The binder covers a patch of its target, an AsnC family transcriptional regulator, where a helix lies beside several strands. Leucine, isoleucine and phenylalanine side chains make much of this surface hydrophobic, with asparagines, threonines and serines among them.

Target sequence: MADEEIASDTEYESAVENDDGVDIDSIDEGVLFALQRDARKVTINEIAEYVDVSPSTVRNRIDNMEEEGVIEGYEPKINYEKAGFSLRLLFICTADPNDRTNVASDVLDIVGVVNVIEMITSENNLYIETIATGTGDLIRLTNELNEYGLNVHSSEIITKNYSQPWGHFKQDISQ

The starting design is a helical minibinder of 78 residues that meets the target mainly through helix 1.

Starting sequence: HVTKKFLRPLAPLFRNVALYYAEEQGDPEMYQIVLERFAAQRQVIENAPDTEESLDAVGDQTVDLSEGILAELERRAQ

Folding the sequences together gives this model.
């Protein structure tokens, strides 16, 4: 998609993905797949072999995706229990839809909040993931969420989280 | 001060943490005690008069119950 010289503006490959966003191509997808598997240990040369381009092309594609915000950053996947923090909680909350996006950003300032998922609906539209370090945190977190105007509907204890790269990005390489 | 909006999610949160610990310890007796005590406390919260005095008292009771159960679970794990 970075080489727009072959695309027309109405009927070509751009209609397959996202009309209003940054266009990515199959090389970009393969780069993303390799990074999603292990961004820390994979080398530029390994990615270049995987997507069959030069290492300099891979570096340029990564730089472009970072600049455009397709890649928002890099972070380790943490097993909090092995790190000594056994209470990983999910708060299911309702924010006023007119204020939801601002509240979602603001609650990240609450000590212990590590992730916020915003939903489109009018109820149960903020899922707030927290790490609690003791029972006093349970009271504090509930109180602080209420102070932000949230209605806390329920809470759950997260025991395991399973994830994988999105298979759509996988390149079919017969090498 | 203390409201039902605060108490309604707080009590089940403590319950779920206590159930989690009872299960991790393989303690089915405590698991049942937790279920019974928090079911009773839910009724206390829902039936409480909607006044500051009543809800503050129910809040104190809920925290005392919750902390007592978690302390007992910790003791039984030793």
């Amino acid at each position: 998609m970075a080489d727009e010289e072959i695309a027309s503006d109405t009927e070509y490959e751009s209609a397959v993905e996202n009309d209003d966003g940054v266009d990515i191509d199959s090389i970009d997808e393969g780069v993303l797949f390799a990074l999603q598997r292990d961004a820390r240990k994979v080398t530029i040369n390994e990615i270049a072999e995987y997507v069959d381009v030069s290492p300099s092309t891979v570096r340029n594609r990564i730089d472009n995706m970072e600049e455009e915000g397709v890649i928002e950053g890099y972070e380790p996947k943490i097993n909090y229990e092995k790190a000594g923090f056994s209470l990983r909680l999910l708060f299911i909350c309702t924010a006023d839809p007119n204020d939801r996006t601002n509240v979602a950003s603001d609650v990240l300032d609450i000590v212990g909040v590590v992730n916020v998922i915003e939903m489109i609906t009018s109820e149960n539209n903020l899922y707030i993931e927290t790490i609690a370090t003791g029972t006093g945190d349970l009271i504090r977190l509930t109180n602080e969420l209420n102070e932000y105007g949230l209605n806390v509907h329920s809470s759950e204890i997260i025991t395991k989280n399973y994830s994988q790269p999105w298979g759509h990005f996988k390149q079919d390489i017969s090498q | 001060h203390v409201t039902k909006k605060f108490l309604r999610p707080l009590a089940p949160l403590f319950r779920n943490v206590a159930l989690y610990y009872a299960e991790e310890q393989g303690d089915p007796e405590m698991y049942q005690i937790v279920l019974e005590r928090f079911a009773a406390q839910r009724q206390v919260i829902e039936n409480a008069p909607d006044t500051e005095e009543s809800l503050d008292a129910v809040g104190d009771q809920t925290v005392d119950l919750s902390e007592g159960i978690l302390a007992e679970l910790e003791r039984r794990a030793q």

All structures and changes in binding described here are computed, and none is measured. Each mutant carries edits to the incumbent, the best binder design so far.

## Mutant 1

Is binding predicted to be weaker or stronger with L13W, N16H and V63W?

Result: Much weaker, so the starting design stays. Binder L13 sits against target L89, F91 and L138, binder N16 hydrogen-bonds to the backbone of target S155, and binder V63 meets target I139. The mutant cannot be placed reliably. The bulky tryptophans may crowd the interface, but no single edit can be blamed.

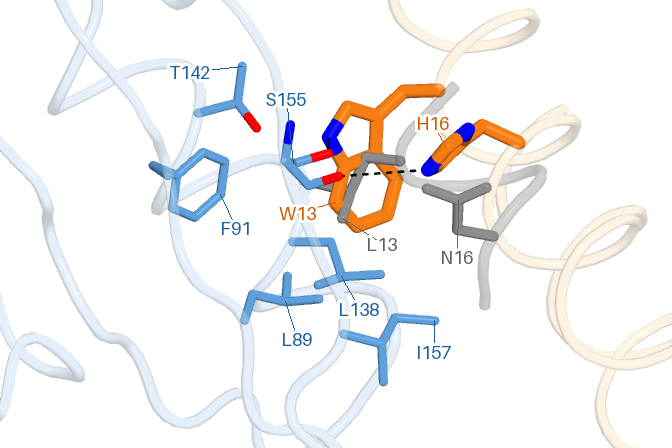
L13W and N16H near target L89, F91, L138 and S155, with old side chains gray, new ones orange and target residues blue. In every panel, a dashed line is a polar contact in that particular model; the description keeps to bonds found in a majority of the models.

## Mutant 2

Does Q41E raise predicted binding?

Result: It doesn't; it lowers it sharply, and the edit is dropped. Binder Q41, on helix 2, has no lasting contact with the target, and the mutant's placement is uncertain. The edit adds a negative charge, but the contacts do not explain the loss.

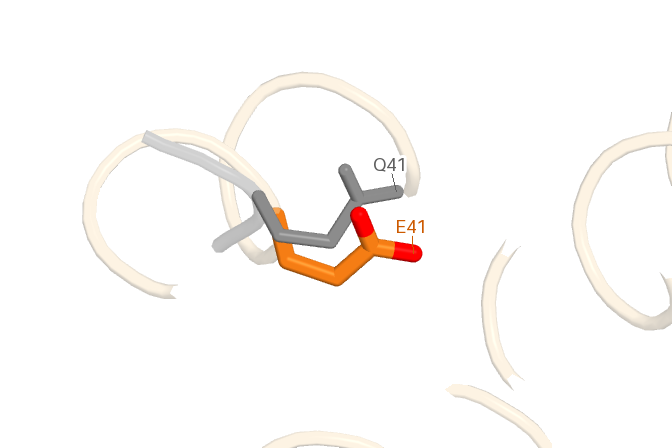
Q41E, with no target residue close enough to be drawn.

## Mutant 3

Does the mutant with L10M, L13N and F14I gain or lose modelled affinity compared with the incumbent?

Result: It loses a great deal and is set aside. These helix 1 residues form a hydrophobic face: L10 against target I139 and T142, L13 against target L89, F91 and L138, and F14 against target T135, L138 and I139. No dependable complex emerges after the edits. Putting a polar asparagine in this face while reshaping its neighbours plausibly spoils the fit.

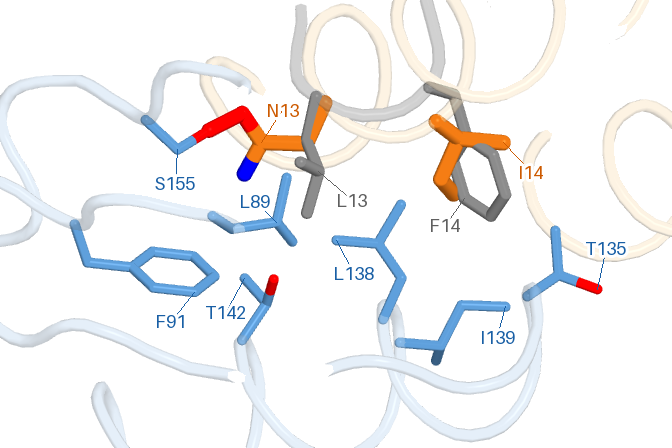
L13N and F14I near target L89, F91, T135, L138 and I139.

## Mutant 4

How does P9E affect the computed favorability of binding?

Result: It goes up greatly, and this mutant becomes the incumbent. Binder P9, on helix 1, simply rests on target V152. Glutamate keeps that contact and adds hydrogen bonds to target N146 and the V152 backbone. Binder K5 also gains hydrogen bonds to target N146 and N151, and binder L13 now reaches target S155. The carboxylate seems to suit the hydrogen-bond donors here, and removing proline may also steady the helix.

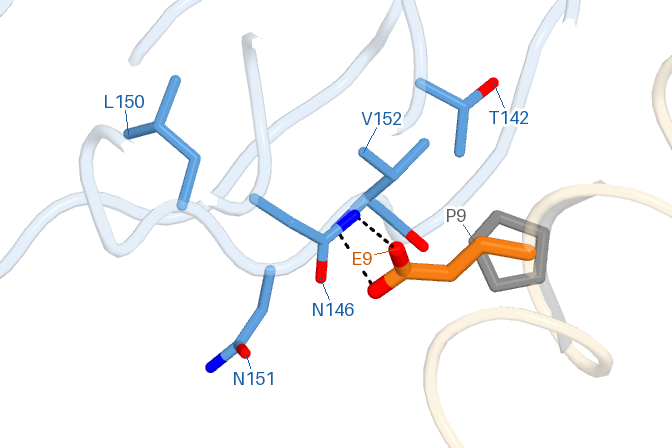
P9E near target N146, N151 and V152.

## Mutant 5

What is G59F expected to do to binding?

Result: Likely nothing, so the incumbent stays. Binder G59, on helix 3, makes no consistent contact, whereas phenylalanine lies against target I139. Binder E67 also comes to touch and hydrogen-bond with target T135. Added contacts evidently need not improve predicted binding.

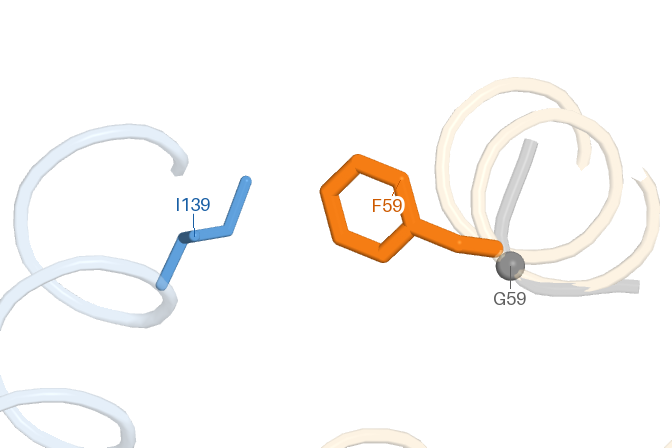
G59F beside target I139.

## Mutant 6

Is the binder with Q41M predicted to be weaker or stronger?

Result: Neither, and the edit is not kept. Neither side chain engages the target steadily. Glutamine thus appears dispensable here, and the earlier loss may be particular to glutamate, although that edit was made before P9E was present.

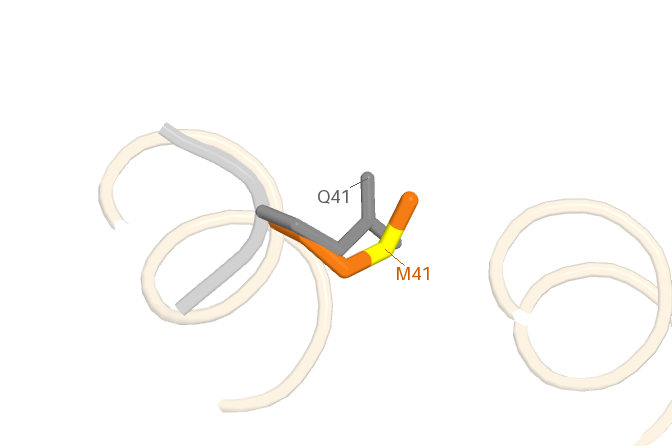
Q41M, with no target residue near enough to show.

## Mutant 7

Does H1G raise computed binding?

Result: It doesn't; binding is about flat, and the incumbent stands. The binder's first residue lies in a loop and has no stable target contact as histidine or glycine, which fits the lack of effect.

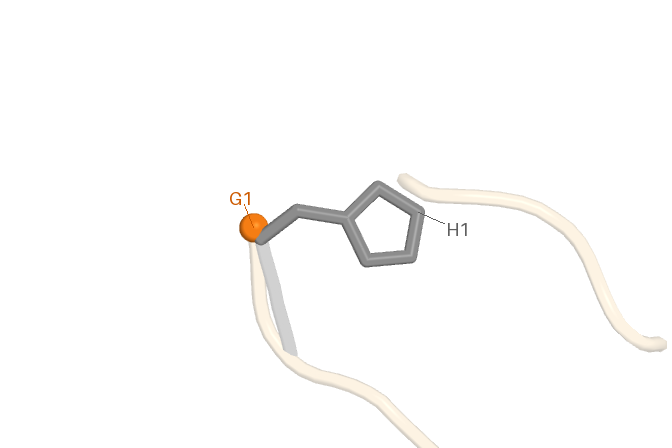
H1G, with no target residue within drawing range.

## Mutant 8

Does the L13V mutant gain or lose predicted affinity?

Result: Neither; it is roughly conserved, and leucine stays. Valine still meets target F91 and L138 but gives up leucine's contacts with target L89 and S155. A smaller hydrophobic side chain apparently suffices here.

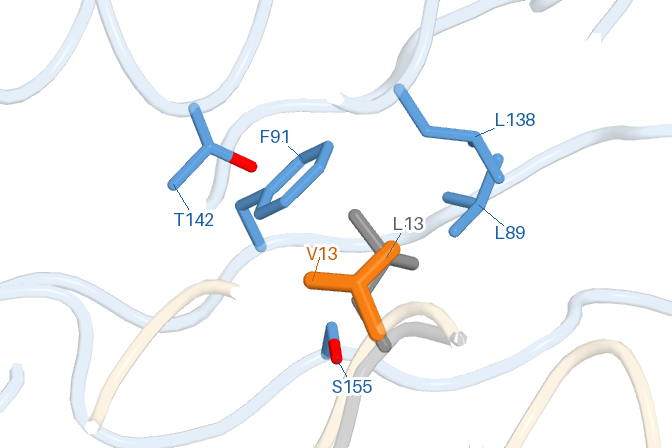
L13V near target L89, F91, L138 and S155.

## Mutant 9

How is the modelled favorability of binding affected by F6H?

Result: It goes down, so phenylalanine is retained. Binder F6, on helix 1, lies across target T142 and N143. Histidine leaves these for target N146. The smaller, more polar ring probably covers this stretch of the target helix less well.

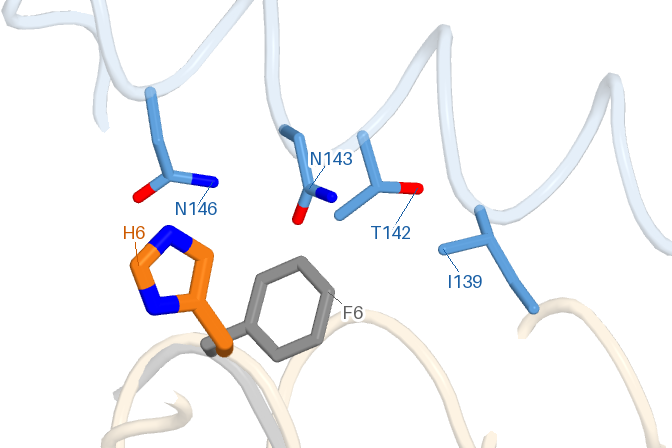
F6H near target T142, N143 and N146.

## Mutant 10

What are F6M, L10D and F14L together expected to do to binding?

Result: Likely diminish it severely, so none is kept. In the incumbent, these residues line the target helix at T135, L138, I139, T142 and N143. The mutant has no trustworthy bound arrangement. Burying aspartate beside target I139 should be costly, and losing the aromatic rings may add to the cost, though the effects are not separated.

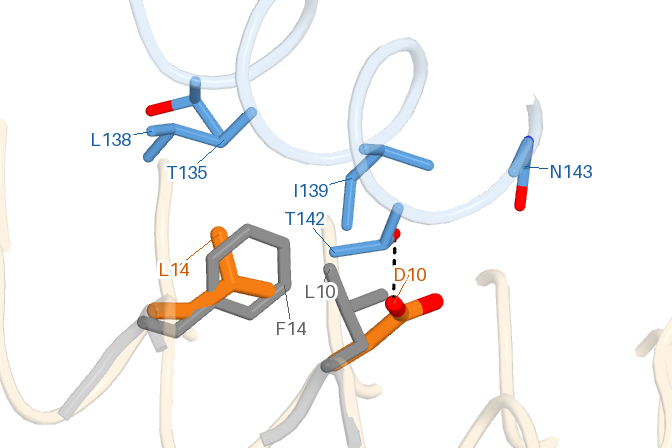
F14L and L10D near target T135, L138, I139 and T142.

## Mutant 11

Is predicted binding weaker or stronger with E9I, N16H and Y20H?

Result: Far weaker, and the incumbent holds. Binder I9 touches target T142 and V152 but cannot make glutamate's hydrogen bonds. Binder K5 loses its bonds to target N146 and the L150 backbone, and binder L13 slips off target S155. Binder H16 keeps the bond to the S155 backbone and adds contact with target I157. Binder H20 meets only I157, where tyrosine also spans target L87 and T159. The broken polar network and the reduced coverage may both contribute.

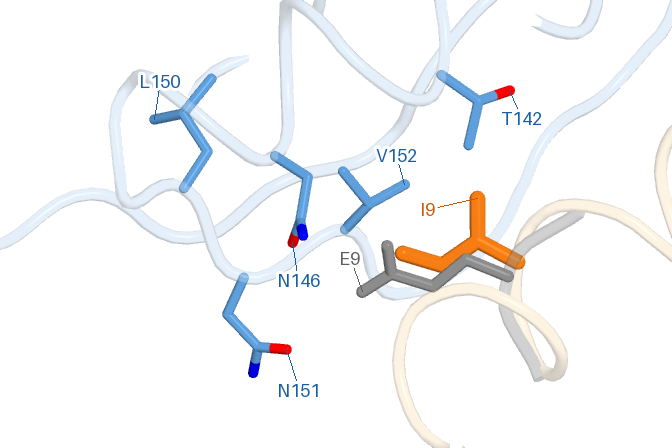
E9I near target T142, N146, L150 and V152.

## Mutant 12

Do K5Q, E9Q and Y21K raise modelled binding?

Result: They don't; they lower it greatly and are discarded. Binder Q5 only grazes target N151, without lysine's hydrogen bonds to target N146, N151 and the L150 backbone. Binder Q9 still bonds to N146 and touches target V152, but loses the bond to its backbone. Binder Y21 bonds to target S86 and leans on L87, whereas lysine hardly reaches either. Binder L13 again loses target S155. Damage to the network around binder positions 5 and 9 is a plausible cause, though it is not isolated.

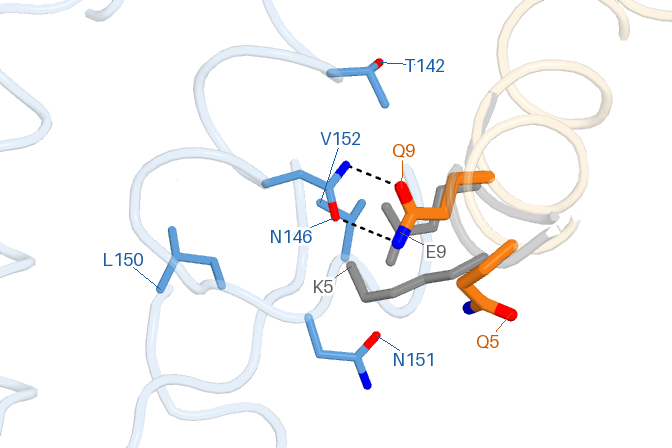
E9Q and K5Q near target N146, L150, N151 and V152.

## Mutant 13

Does the E9S mutant gain or lose computed affinity against the incumbent?

Result: It loses affinity, so glutamate stays. Serine merely brushes target T142, N146 and V152 and makes none of glutamate's hydrogen bonds. Binder K5 also loses its bond to N146 and its hold on target N151. Polarity alone seems insufficient, and position 9 probably needs reach as well.

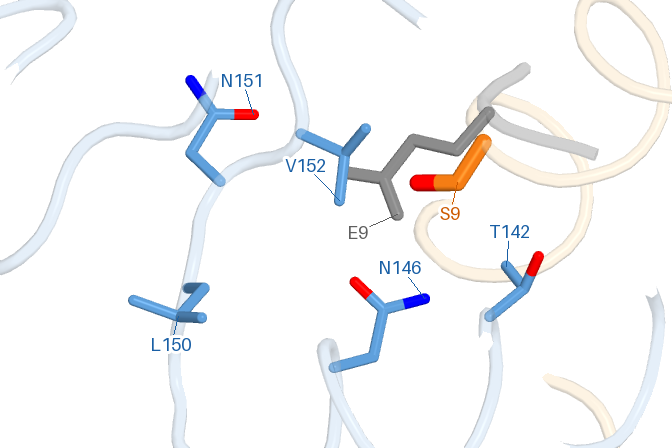
E9S near target T142, N146, N151 and V152.

## Mutant 14

How do P12S, Y21K and G59F affect the predicted favorability of binding?

Result: It goes up, and all three edits join P9E in the new incumbent. Binder position 12 only skims target S155, before and after. Binder K21 gives up tyrosine's bond to target S86 and its contact with L87, staying just in touch with S86. Binder F59 adds contact with target I139.

The contacts do not readily explain the gain, since G59F alone makes little difference. Replacing a proline may help helix 1, but no edit can be credited individually.

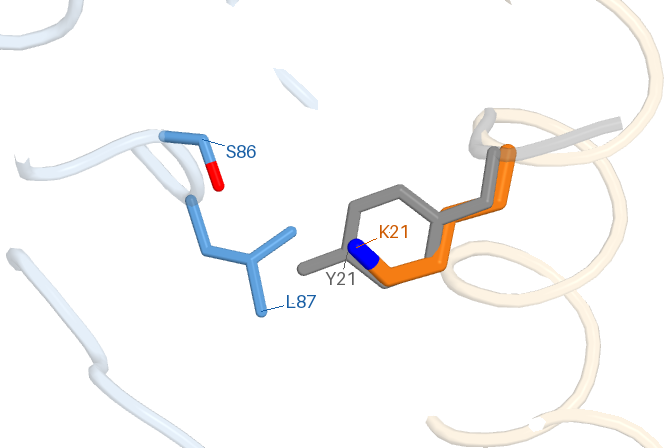
Y21K beside target S86 and L87.

## Mutant 15

What are L13W, Y20F and E67Q expected to do to binding?

Result: Likely diminish it greatly, leaving the incumbent in place. Before the edits, binder L13 nestles among target L89, F91, L138 and S155, binder Y20 covers target L87, I157 and T159, and binder E67 touches target T135. Where the mutant sits is uncertain. Both mutants containing L13W fare badly, which suggests that tryptophan is too large here, although each carries other edits.

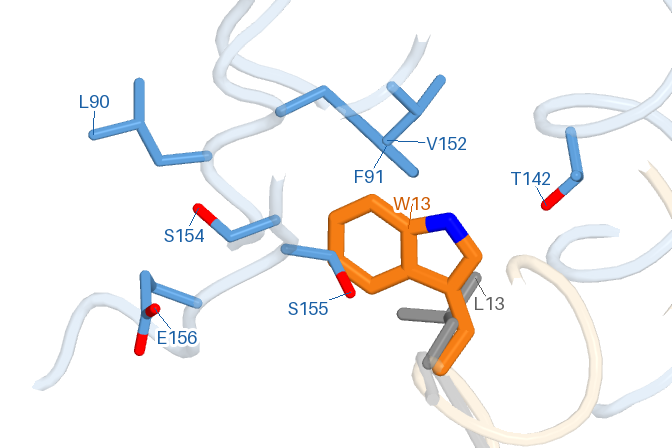
L13W, with the mutant laid onto the earlier design's pose, near target F91, T142, V152 and S155.

## What this target wants

The best design overall is mutant 14, which carries P9E, P12S, Y21K and G59F. Its interface is modelled with confidence, and it is predicted to bind far better than the start.

Final sequence: HVTKKFLRELASLFRNVALYKAEEQGDPEMYQIVLERFAAQRQVIENAPDTEESLDAVFDQTVDLSEGILAELERRAQ

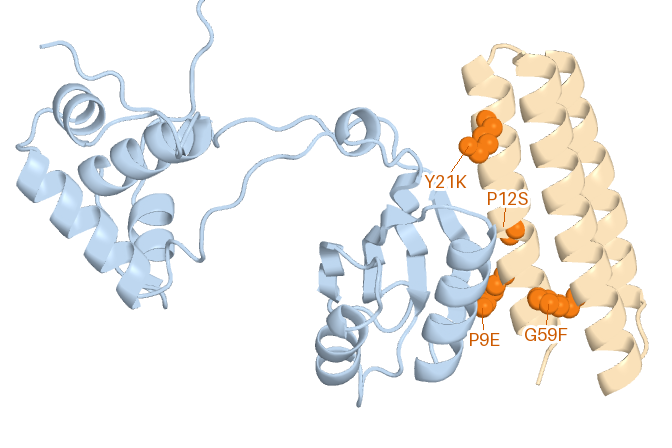
The final complex, with the target pale blue, the binder pale orange and the side chains that differ from the start as orange spheres.

The predictions favor a helix that presents a hydrophobic face, binder F6, L10, L13 and F14, to target L89 and F91 and the target helix from T135 to N143. Position 6 does better with phenylalanine than histidine, and position 13 accepts leucine or valine. The evidence for L10 and F14 comes only from their contacts and from combined edits.

Beside this face, they favor long hydrogen-bonding side chains. Glutamate at binder position 9, the clearest single improvement, engages target N146 and the V152 backbone, while binder K5 engages target N146, N151 and the L150 backbone. Farther along, binder N16 bonds to the backbone of target S155, and binder V17 and Y20 cover target L87. Helix 3 adds contact through F59 and E67, with no demonstrated benefit on its own.

The predictions disfavor serine at binder position 9 and, for unexplained reasons, glutamate at 41. Less certainly, because the edits come in groups, they disfavor tryptophan at 13, polar or charged residues at 10 and 13, and replacements that break the hydrogen bonds of K5 and E9.